# Editing a minibinder against L(+)-tartrate dehydratase subunit beta

The target was the beta subunit of L(+)-tartrate dehydratase, or possibly one domain of it, and the binder was a helical minibinder of 67 residues. Every structure and every effect on binding described here came from computation, not experiment.

Target sequence: MKKIETPITDDDIEKLKVGDKVSITGTIYTGRDAVLPKLVDLINNKKTAKIPFDIQGIAIMHTAVSEAGVATTTSNKDEIESSIPILAKAGVKIHIGKGKLSKKTVNDLNELNSIFVITPPIAALITHNIKAKKVIMFEEEGIEAIYELKVENIPGIVAIANAKSIFS

Starting binder: MTITELLELLLAAQKAEGPNGDYREHLREVAYGFDESILDKMTQEEAKLFAKLFQRLEEMIDAAENQ

Predicted structure:
């Protein structure tokens, strides 16, 4: 299993290929359909001073967060998938989610040196491996707010890398 | 749980199609029996097969829940 610590580097990504097993440790961020377009709007409108963290080298997990744990969603929802290339260009290196993404997204991620990782069906294990959490943006969205998570050993499988997908 | 048992559960879930299908029961069995040691023991080819089967199952769940 390949260990990855945040902030994630281009070297970290270049060593990975589809089917690689990864373990992610450090600070990661959450967001799904309610908030990722809002984050993208700030980036596109050059309002990055309103973003209280450095986007370069982060991982984003496509999930909501509650006291019970995480509530994941499919990454191929229009609001989420359309955000991925823009977030990757802004410096997001790992997109953690589920579902089949379009060929355009697979190619965009390759051009932007970014990857898509899925987690096993282990919401309880993901919750156990979250060591701290706090709302960092869009608190009005409740459980769909952007959370900052301190995580240890979040397991994943590389599903998209090097212009390849597990579905191709 | 063994890697073979895990893959058999995922294949069985994929075959249990329909809005009332048994795939939810199979998914609960996977979640209940899965631990990180199984992932660590997988070969790269086993991990690709697992990921593909699990992603297809997740797609079935999402389609059923959006009905």
């Amino acid at each position: 299993m390949k260990k990855i610590e945040t902030p994630i580097t281009d070297d970290d990504i270049e060593k990975l290929k589809v089917g690689d097993k990864v373990s992610i440790t450090g600070t990661i961020y959450t967001g799904r359909d309610a908030v990722l377009p809002k984050l993208v709007d700030l980036i596109n409108n050059k309002k990055t001073a309103k973003i209280p963290f450095d986007i370069q080298g982060i991982a984003i997990m496509h999930t909501a967060v509650s006291e019970a744990g995480v509530a994941t969603t499919t990454s191929n929802k229009d609001e989420i998938e359309s955000s991925i290339p823009i977030l990757a260009k802004a410096g997001v290196k790992i997109h953690i989610g589920k579902g089949k993404l379009s060929k355009k997204t697979v190619n965009d991620l390759n051009e932007l040196n970014s990857i898509f990782v899925i987690t096993p069906p282990i919401a309880a294990l993901i919750t156990h491996n979250i060591k701290a959490k706090k709302v960092i943006m869009f608190e009005e969205e409740g459980i769909e707010a952007i959370y900052e998570l301190k995580v240890e050993n979040i397991p994943g499988i590389v599903a998209i890398a090097n212009a390849k997908s597990i579905f191709s | 749980m063994t890697i073979t048992e895990l893959l058999e559960l995922l294949l069985a879930a994929q075959k249990a199609e329909g809005p009332n299908g048994d795939y939810r029961e199979h998914l609960r069995e996977v979640a209940y029996g899965f631990d990180e040691s199984i992932l660590d023991k997988m070969t790269q080819e086993e991990a690709k097969l697992f990921a593909k089967l699990f992603q297809r199952l997740e797609e079935m769940i999402d389609a059923a829940e959006n009905q």

The site on the target was made mostly of strands and loops. Its nonpolar middle included Ile118, Pro120, Pro121, Ile122 and Ile157, with Ile166 and Phe167 alongside, near the end of the chain. Met1 and the stretch from Lys17 to Lys21 formed one edge, and Thr74, Lys98 and Gly99 formed another.

The starting binder laid its fourth helix across this surface, with further contacts from the second and third helices and the neighbouring loops. Each mutant was compared with the baseline, meaning the best design up to that point.

## Mutant 1: K52A

The K52A variant showed poorer predicted binding than the starting design. Lys52, on the binder's fourth helix, had rested against the target's Phe167. With alanine there, the model could not place the binder with confidence, so no new contacts could be read. Lysine's long carbon chain can lie along an aromatic ring, and a lone methyl group probably could not reach that far. The edit was dropped.

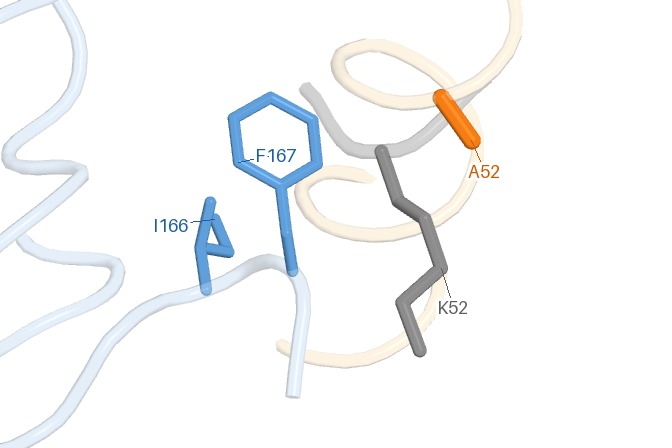
K52A beside the target's Ile166 and Phe167, with the old side chain in gray, the new one in orange and target residues in blue. Dashes in these pictures mark polar contacts in a single prediction; the text counts only contacts that most of the models share.

## Mutant 2: K52S

Should the binder carry K52S, its affinity for the target was expected to fall. Again the contact between binder Lys52 and target Phe167 gave way to an uncertain complex. Serine offers a hydroxyl but hardly more length than alanine, and both remove the positive charge. A small polar group was apparently no substitute for what lysine supplied, and lysine stayed.

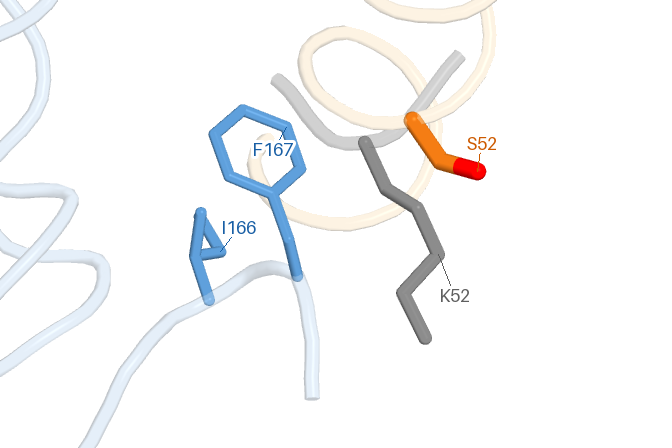
K52S shown with Ile166 and Phe167 of the target.

## Mutant 3: F54L

As for F54L, the binder ended up binding worse in the model. Phe54, also on the fourth helix, had covered the target's Pro120 and Pro121, whereas the leucine mutant had no dependable binding geometry. Proline rings stack well on aromatic faces. Leucine is hydrophobic too, but it is smaller and has no flat face, which may explain the loss. Phe54 was kept.

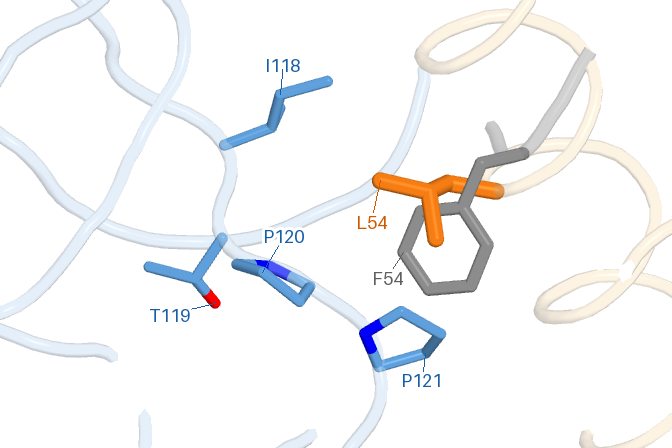
F54L next to the target segment Ile118, Thr119, Pro120 and Pro121.

## Mutant 4: F50L

F50L was likely a setback for predicted binding. One helical turn from Phe54, the binder's Phe50 had bridged the target's Pro120, Pro121 and Ile157. The mutant's position on the target was unresolved. The inference was much the same as at position 54: this patch seemed to need the size or shape of a ring, beyond simple hydrophobicity. The baseline stood.

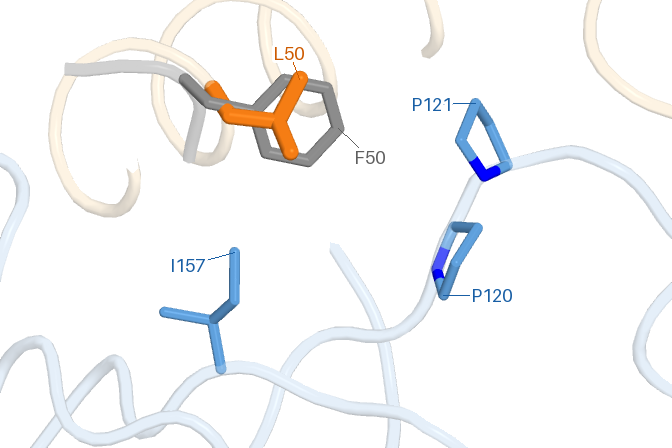
F50L with the target's Pro120, Pro121 and Ile157.

## Mutant 5: A51D

After A51D, the binder was predicted to hold the target far more loosely than the baseline did. Ala51, in the middle of the fourth helix, had nestled among the target's Ile118, Ile157 and Ile166. No reliable complex emerged with aspartate. In the original arrangement, a carboxylate here would have crowded the isoleucines and given up its water with no opposite charge to compensate. Size, charge or both could have been responsible, and the edit was discarded.

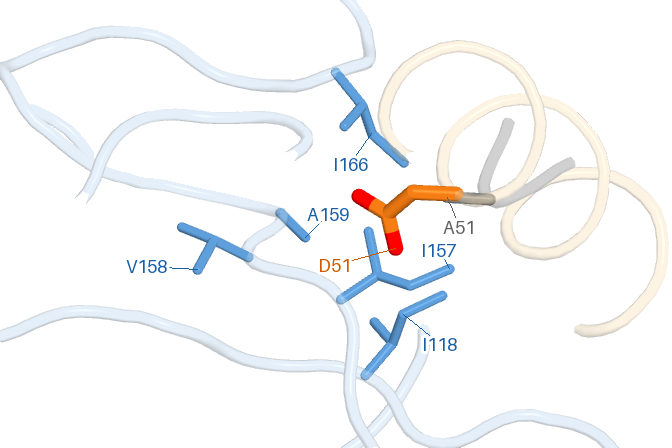
A51D, laid onto the earlier design's pose, among the target's Ile118, Ile157, Val158, Ala159 and Ile166.

## Mutant 6: L39Q

Computed binding to the target under L39Q was severely impaired. Leu39, on the binder's third helix, had pressed against the target's Met1, Lys21 and Ile157, while its backbone hydrogen-bonded to Lys21. The glutamine mutant did not dock convincingly. Glutamine could in principle make the same backbone bond, so the likelier problem was a polar amide replacing a branched hydrocarbon among nonpolar neighbours. Leu39 remained.

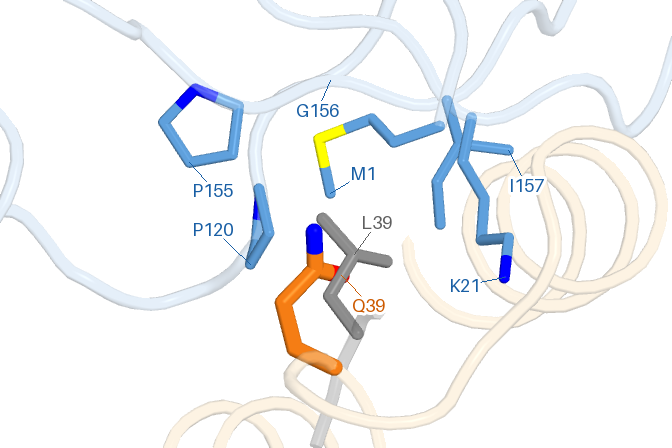
L39Q, laid onto the earlier design's pose, near the target's Met1, Lys21, Pro120, Pro155, Gly156 and Ile157.

## Mutant 7: K52R

The K52R variant showed better predicted binding. Like lysine, the binder's new Arg52 lay against the target's Phe167, and it added a hydrogen bond to the backbone of Ile166. Arginine keeps the length and charge that alanine and serine lacked, and ends in a flat guanidinium group that can both donate hydrogen bonds and lie against a ring. That combination plausibly suited this end of the target. K52R was carried into the baseline.

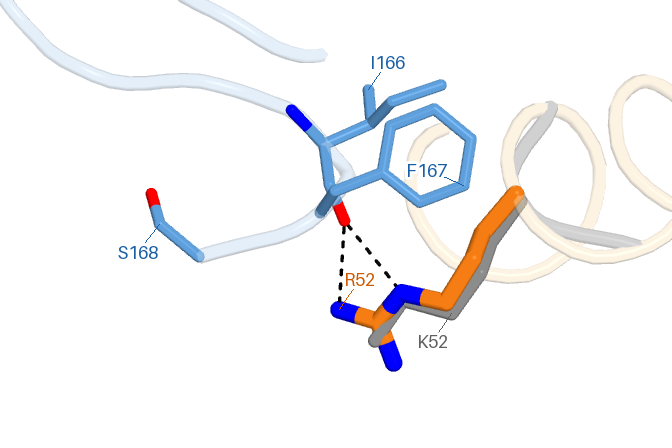
K52R alongside the target's Ile166, Phe167 and Ser168.

## Mutant 8: D40E

Should the binder carry D40E, its affinity for the target was expected to rise sharply. Asp40, on the third helix, had engaged the target only through a backbone hydrogen bond to Lys21. Glu40 kept that bond and also leaned on the target's Met1. Elsewhere, binder Phe50 lost its contact with target Pro120.

The charge was unchanged, so the extra methylene probably helped by extending the side chain to Met1. Glutamate also generally suits a helix better than aspartate, although neither idea clearly accounted for so large a gain. D40E joined K52R in the baseline.

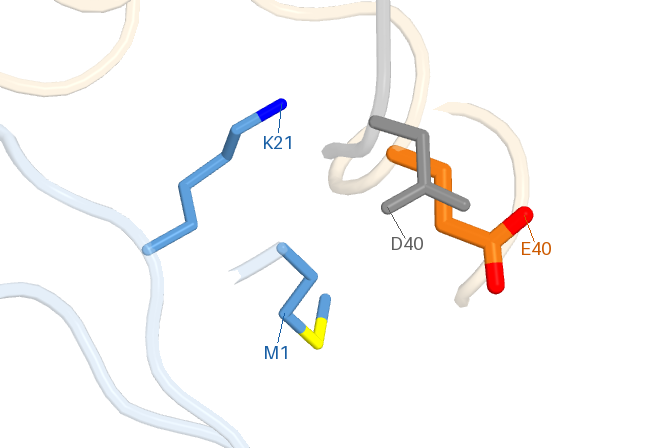
D40E with Met1 and Lys21 of the target.

## Mutant 9: F34Y and L39M

As for F34Y with L39M, the binder ended up with far worse predicted binding. In the baseline, the binder's loop residue Phe34 had covered the target's Pro120, Pro121 and Ile122, and Leu39 had held its place against Met1, Lys21 and Ile157. The double mutant gave no trustworthy complex. Tyrosine added a hydroxyl at one nonpolar patch, and methionine put a more flexible, unbranched chain at another. This mutant alone could not apportion the loss, and neither edit was kept.

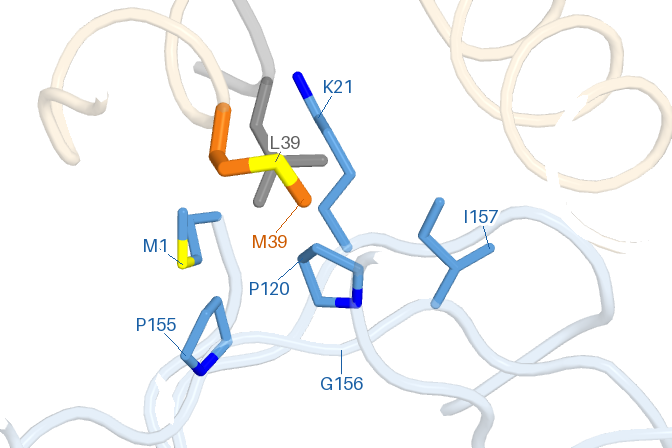
L39M near the target's Met1, Lys21, Pro120, Pro155, Gly156 and Ile157.

## Mutant 10: A47D and R52V

The pairing of A47D and R52V was likely a major setback for predicted binding. Both positions lay on the binder's fourth helix, Ala47 against the target's Lys21 and Ile157, and Arg52 against Ile166 and Phe167. The mutant could not be placed reliably. Aspartate brought a charge close to an isoleucine, while valine removed arginine's reach and charge and is a weaker helix former. Either could have done the harm, and both were dropped.

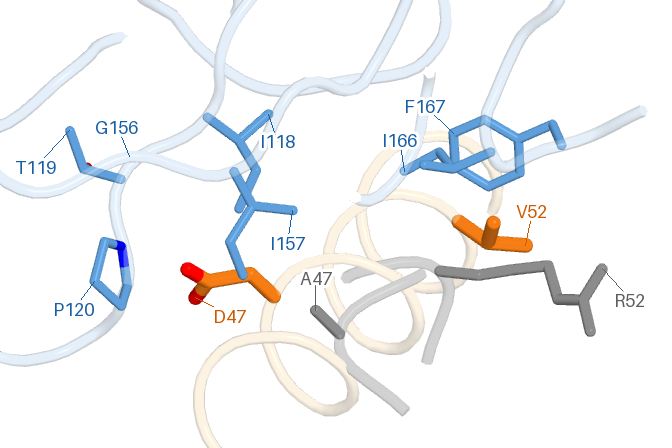
A47D and R52V, laid onto the earlier design's pose, with the target's Ile118, Thr119, Pro120, Gly156, Ile157, Ile166 and Phe167.

## Mutant 11: E36A

After E36A, the modelled binder held the target more loosely than the baseline did. Glu36, on the third helix, had rested on the target's Leu125, which alanine only grazed. Binder Phe50 regained its contact with target Pro120, evidently without making up the difference. The carbon stem of glutamate probably provided useful cover for the leucine, much as a nonpolar side chain would. Glu36 was retained.

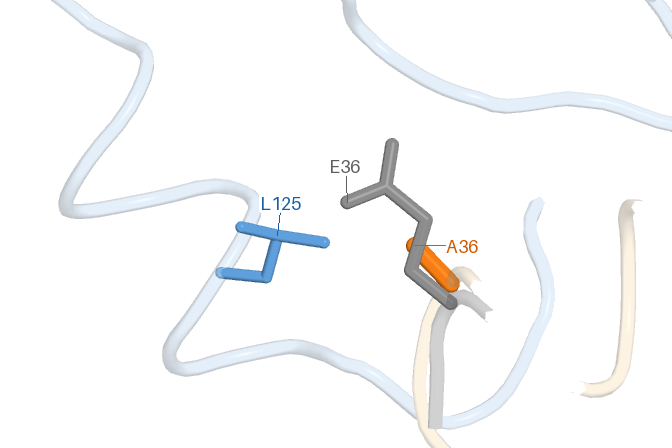
E36A opposite the target's Leu125.

## Mutant 12: F34Y

Predicted binding to the target under F34Y alone was badly impaired. Where binder Phe34 had sat on target Pro120, Pro121 and Ile122, the tyrosine mutant left the complex uncertain. The only chemical difference was a hydroxyl, which may have lacked room or a hydrogen-bonding partner on this nonpolar ridge. F34Y was thus enough by itself to cause a loss like that of mutant 9, leaving the effect of L39M unknown. Phenylalanine stayed.

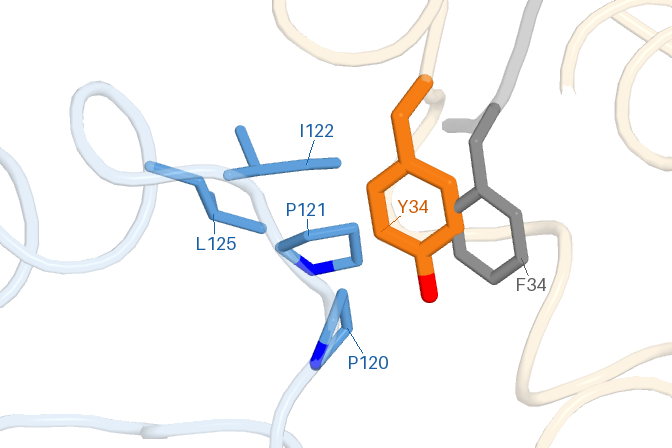
F34Y with the target's Pro120, Pro121, Ile122 and Leu125.

## Mutant 13: D35A and R52K

The variant with D35A and R52K showed much poorer predicted binding. The binder's Asp35, in a loop, had only brushed the target's Ile122, while Arg52 had lain against Ile166 and Phe167. The model found no convincing arrangement for the mutant. Going back to lysine undid an earlier gain and probably contributed. Aspartate just before a helix can also cap it, so D35A might have unsettled the third helix. The effects were not separated, and the baseline was unchanged.

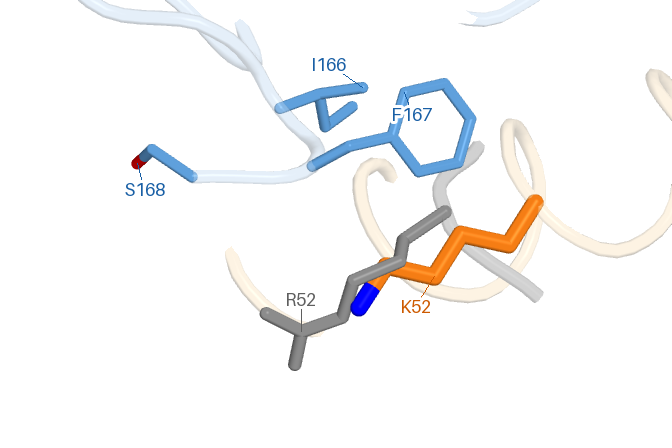
R52K beside the target's Ile166, Phe167 and Ser168.

## Mutant 14: R52N

Should the binder carry R52N, its affinity for the target was expected to fall steeply. Arg52 had rested on the target's Ile166 and Phe167. Asn52 still touched Phe167, and it hydrogen-bonded to the backbones of Ile166 and Ser168 and to the Ser168 side chain.

The rest of the interface shifted. Binder Leu39, Lys48 and Glu58 gained contacts with target Pro155, Ile166 and Lys98, respectively. However, binder Phe34 came off Pro121, and Leu39 and Glu40 lost their backbone bonds to the target's Lys21. One reading was that the shorter side chain made its bonds at the cost of the fit elsewhere. Local hydrogen bonds were a poor guide to the whole interface, and Arg52 was kept.

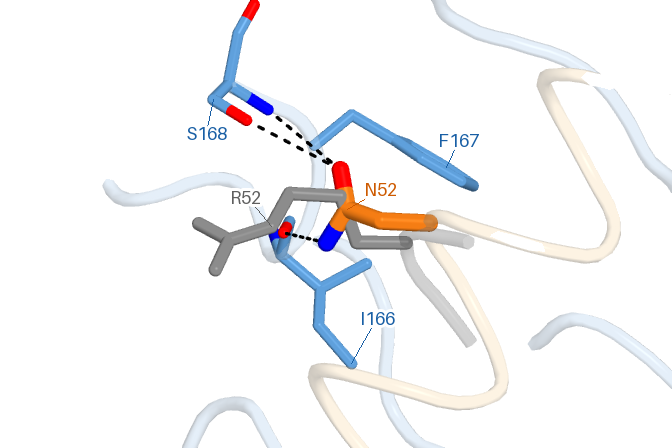
R52N shown with Ile166, Phe167 and Ser168 of the target.

## Mutant 15: F34L

As for F34L, the binder ended up binding far worse in the model. Phe34 had spanned the target's Pro120, Pro121 and Ile122, but leucine reached only Pro120. Binder Leu39 slipped from target Lys21 and Ile157 toward Pro155, and binder Phe50 traded Pro121 for Pro120. Taken with F34Y, this suggested that the position needed a full aromatic ring without a polar tip, which may also have kept neighbouring side chains seated. The edit was not adopted.

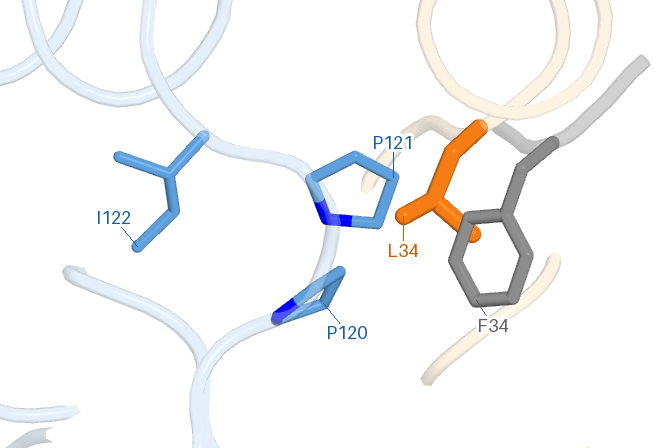
F34L against the target's Pro120, Pro121 and Ile122.

## Mutant 16: L27Y and E29Q

The combination of L27Y and E29Q was likely an improvement in predicted binding. Both positions lay on the binder's second helix, and neither had made a lasting contact with the target. Tyr27 now just reached the target's Pro121, while Gln29 stayed clear. So faint a contact did not explain the gain. A larger ring near the prolines or the removal of a negative charge might have helped, but neither edit was tested alone. Both entered the baseline.

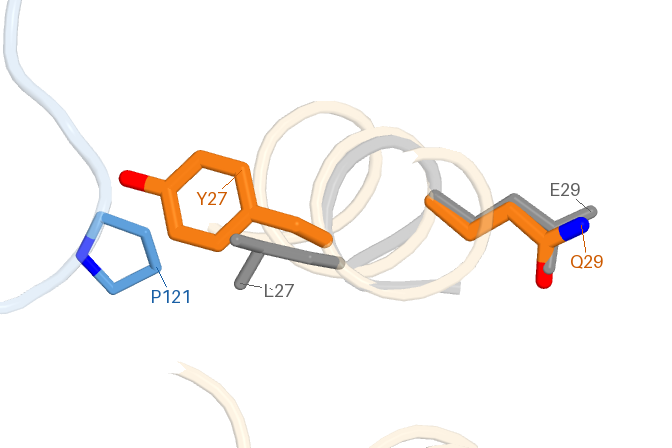
L27Y and E29Q, with the target's Pro121.

## Mutant 17: R52M

After R52M, the binder was predicted to hold the target much more loosely than the baseline did. Arg52 had lain on the target's Ile166 and Phe167 and hydrogen-bonded to the Ile166 backbone, whereas methionine merely skimmed both residues. Farther along the helix, binder Asp62 lost its hydrogen bond to target Thr74 and its salt bridge with Lys98. New contacts from binder Lys48 to target Gly19, and from Phe50 to Pro120, did not compensate.

Methionine offered length without a polar head, and asparagine had offered a polar head without length, while neither was charged. Arginine apparently did best by combining all three features, and it stayed.

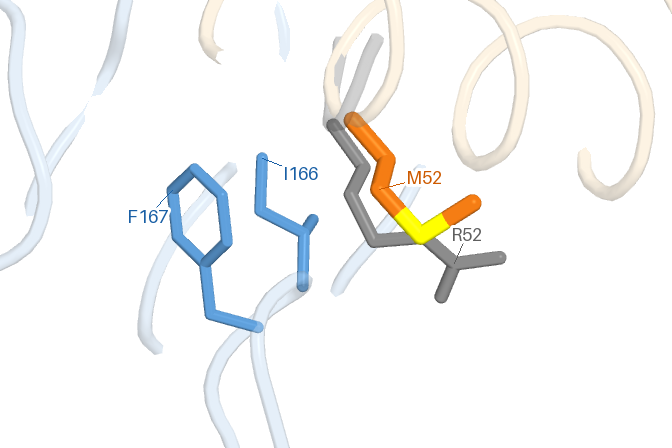
R52M next to the target's Ile166 and Phe167.

## Mutant 18: N20I and K41G

Computed binding to the target under N20I and K41G was about the same as the baseline's. The binder's loop position 20 made no lasting target contact as either asparagine or isoleucine. Position 41, on the third helix, only grazed the target's Lys21 as either lysine or glycine. Binder Phe54 picked up a contact with target Pro120, to no clear benefit. Both positions seemed peripheral, though opposing effects could have cancelled. The edits were not carried forward.

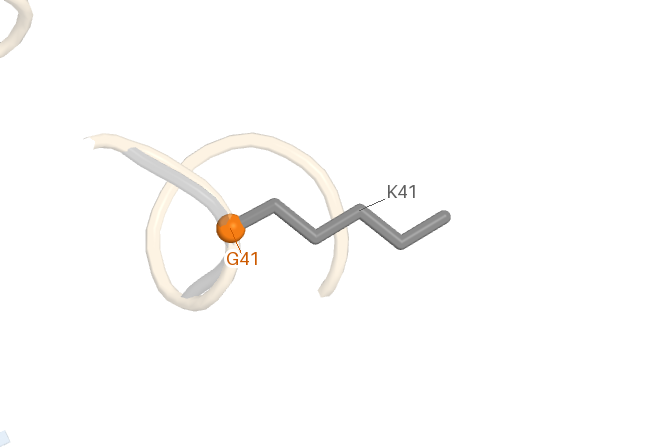
K41G, with no target residue close enough to be drawn.

## The final design

The best design was mutant 16, which carried L27Y, E29Q, D40E and K52R. Its modelled interface was confident, and its predicted binding was far better than that of the starting binder.

Final binder: MTITELLELLLAAQKAEGPNGDYREHYRQVAYGFDESILEKMTQEEAKLFARLFQRLEEMIDAAENQ

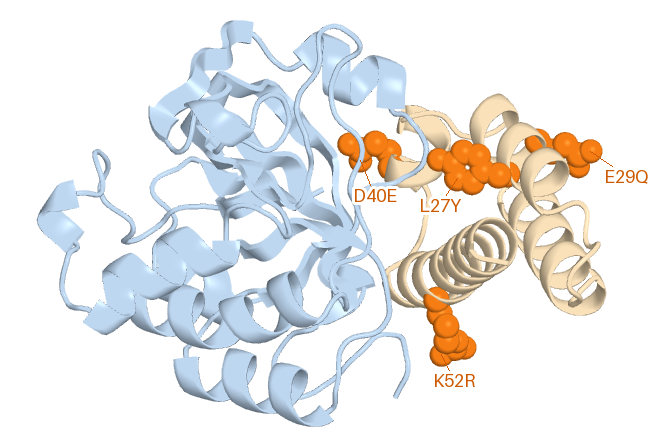
The whole final complex, with the target in pale blue, the binder in pale orange and the side chains that differ from the start as orange spheres.

## What the predictions favored for this target

Over the target's Pro120, Pro121 and Ile122 ridge, the predictions favored phenylalanine at binder positions 34, 50 and 54. Leucine fell short at all three, and tyrosine was costly at 34. Against the target's isoleucines, they favored a small nonpolar Ala51 and a hydrophobic Leu39. Ala47 sat in similar surroundings, though it was changed only as part of a pair.

At the rim, long charged side chains were preferred at several binder positions: arginine at 52 for the target's Ile166 and Phe167, glutamate at 40 for Met1, and glutamate at 36 for Leu125. Tyr27 and Gln29 were favored together, for unclear reasons.

The final model also kept backbone hydrogen bonds from binder positions 39, 40 and 42 to the target's Lys21. Binder Gln44 bonded to target Val18 and Asp20, Gln55 bonded to Gly99, and Glu58 and Asp62 formed salt bridges with Lys98. These side chains were never edited, so their worth was untested.

The predictions argued against putting charged or polar groups into the nonpolar middle, shrinking the aromatic rings, or replacing Arg52 with something shorter or uncharged, even when the replacement made hydrogen bonds of its own.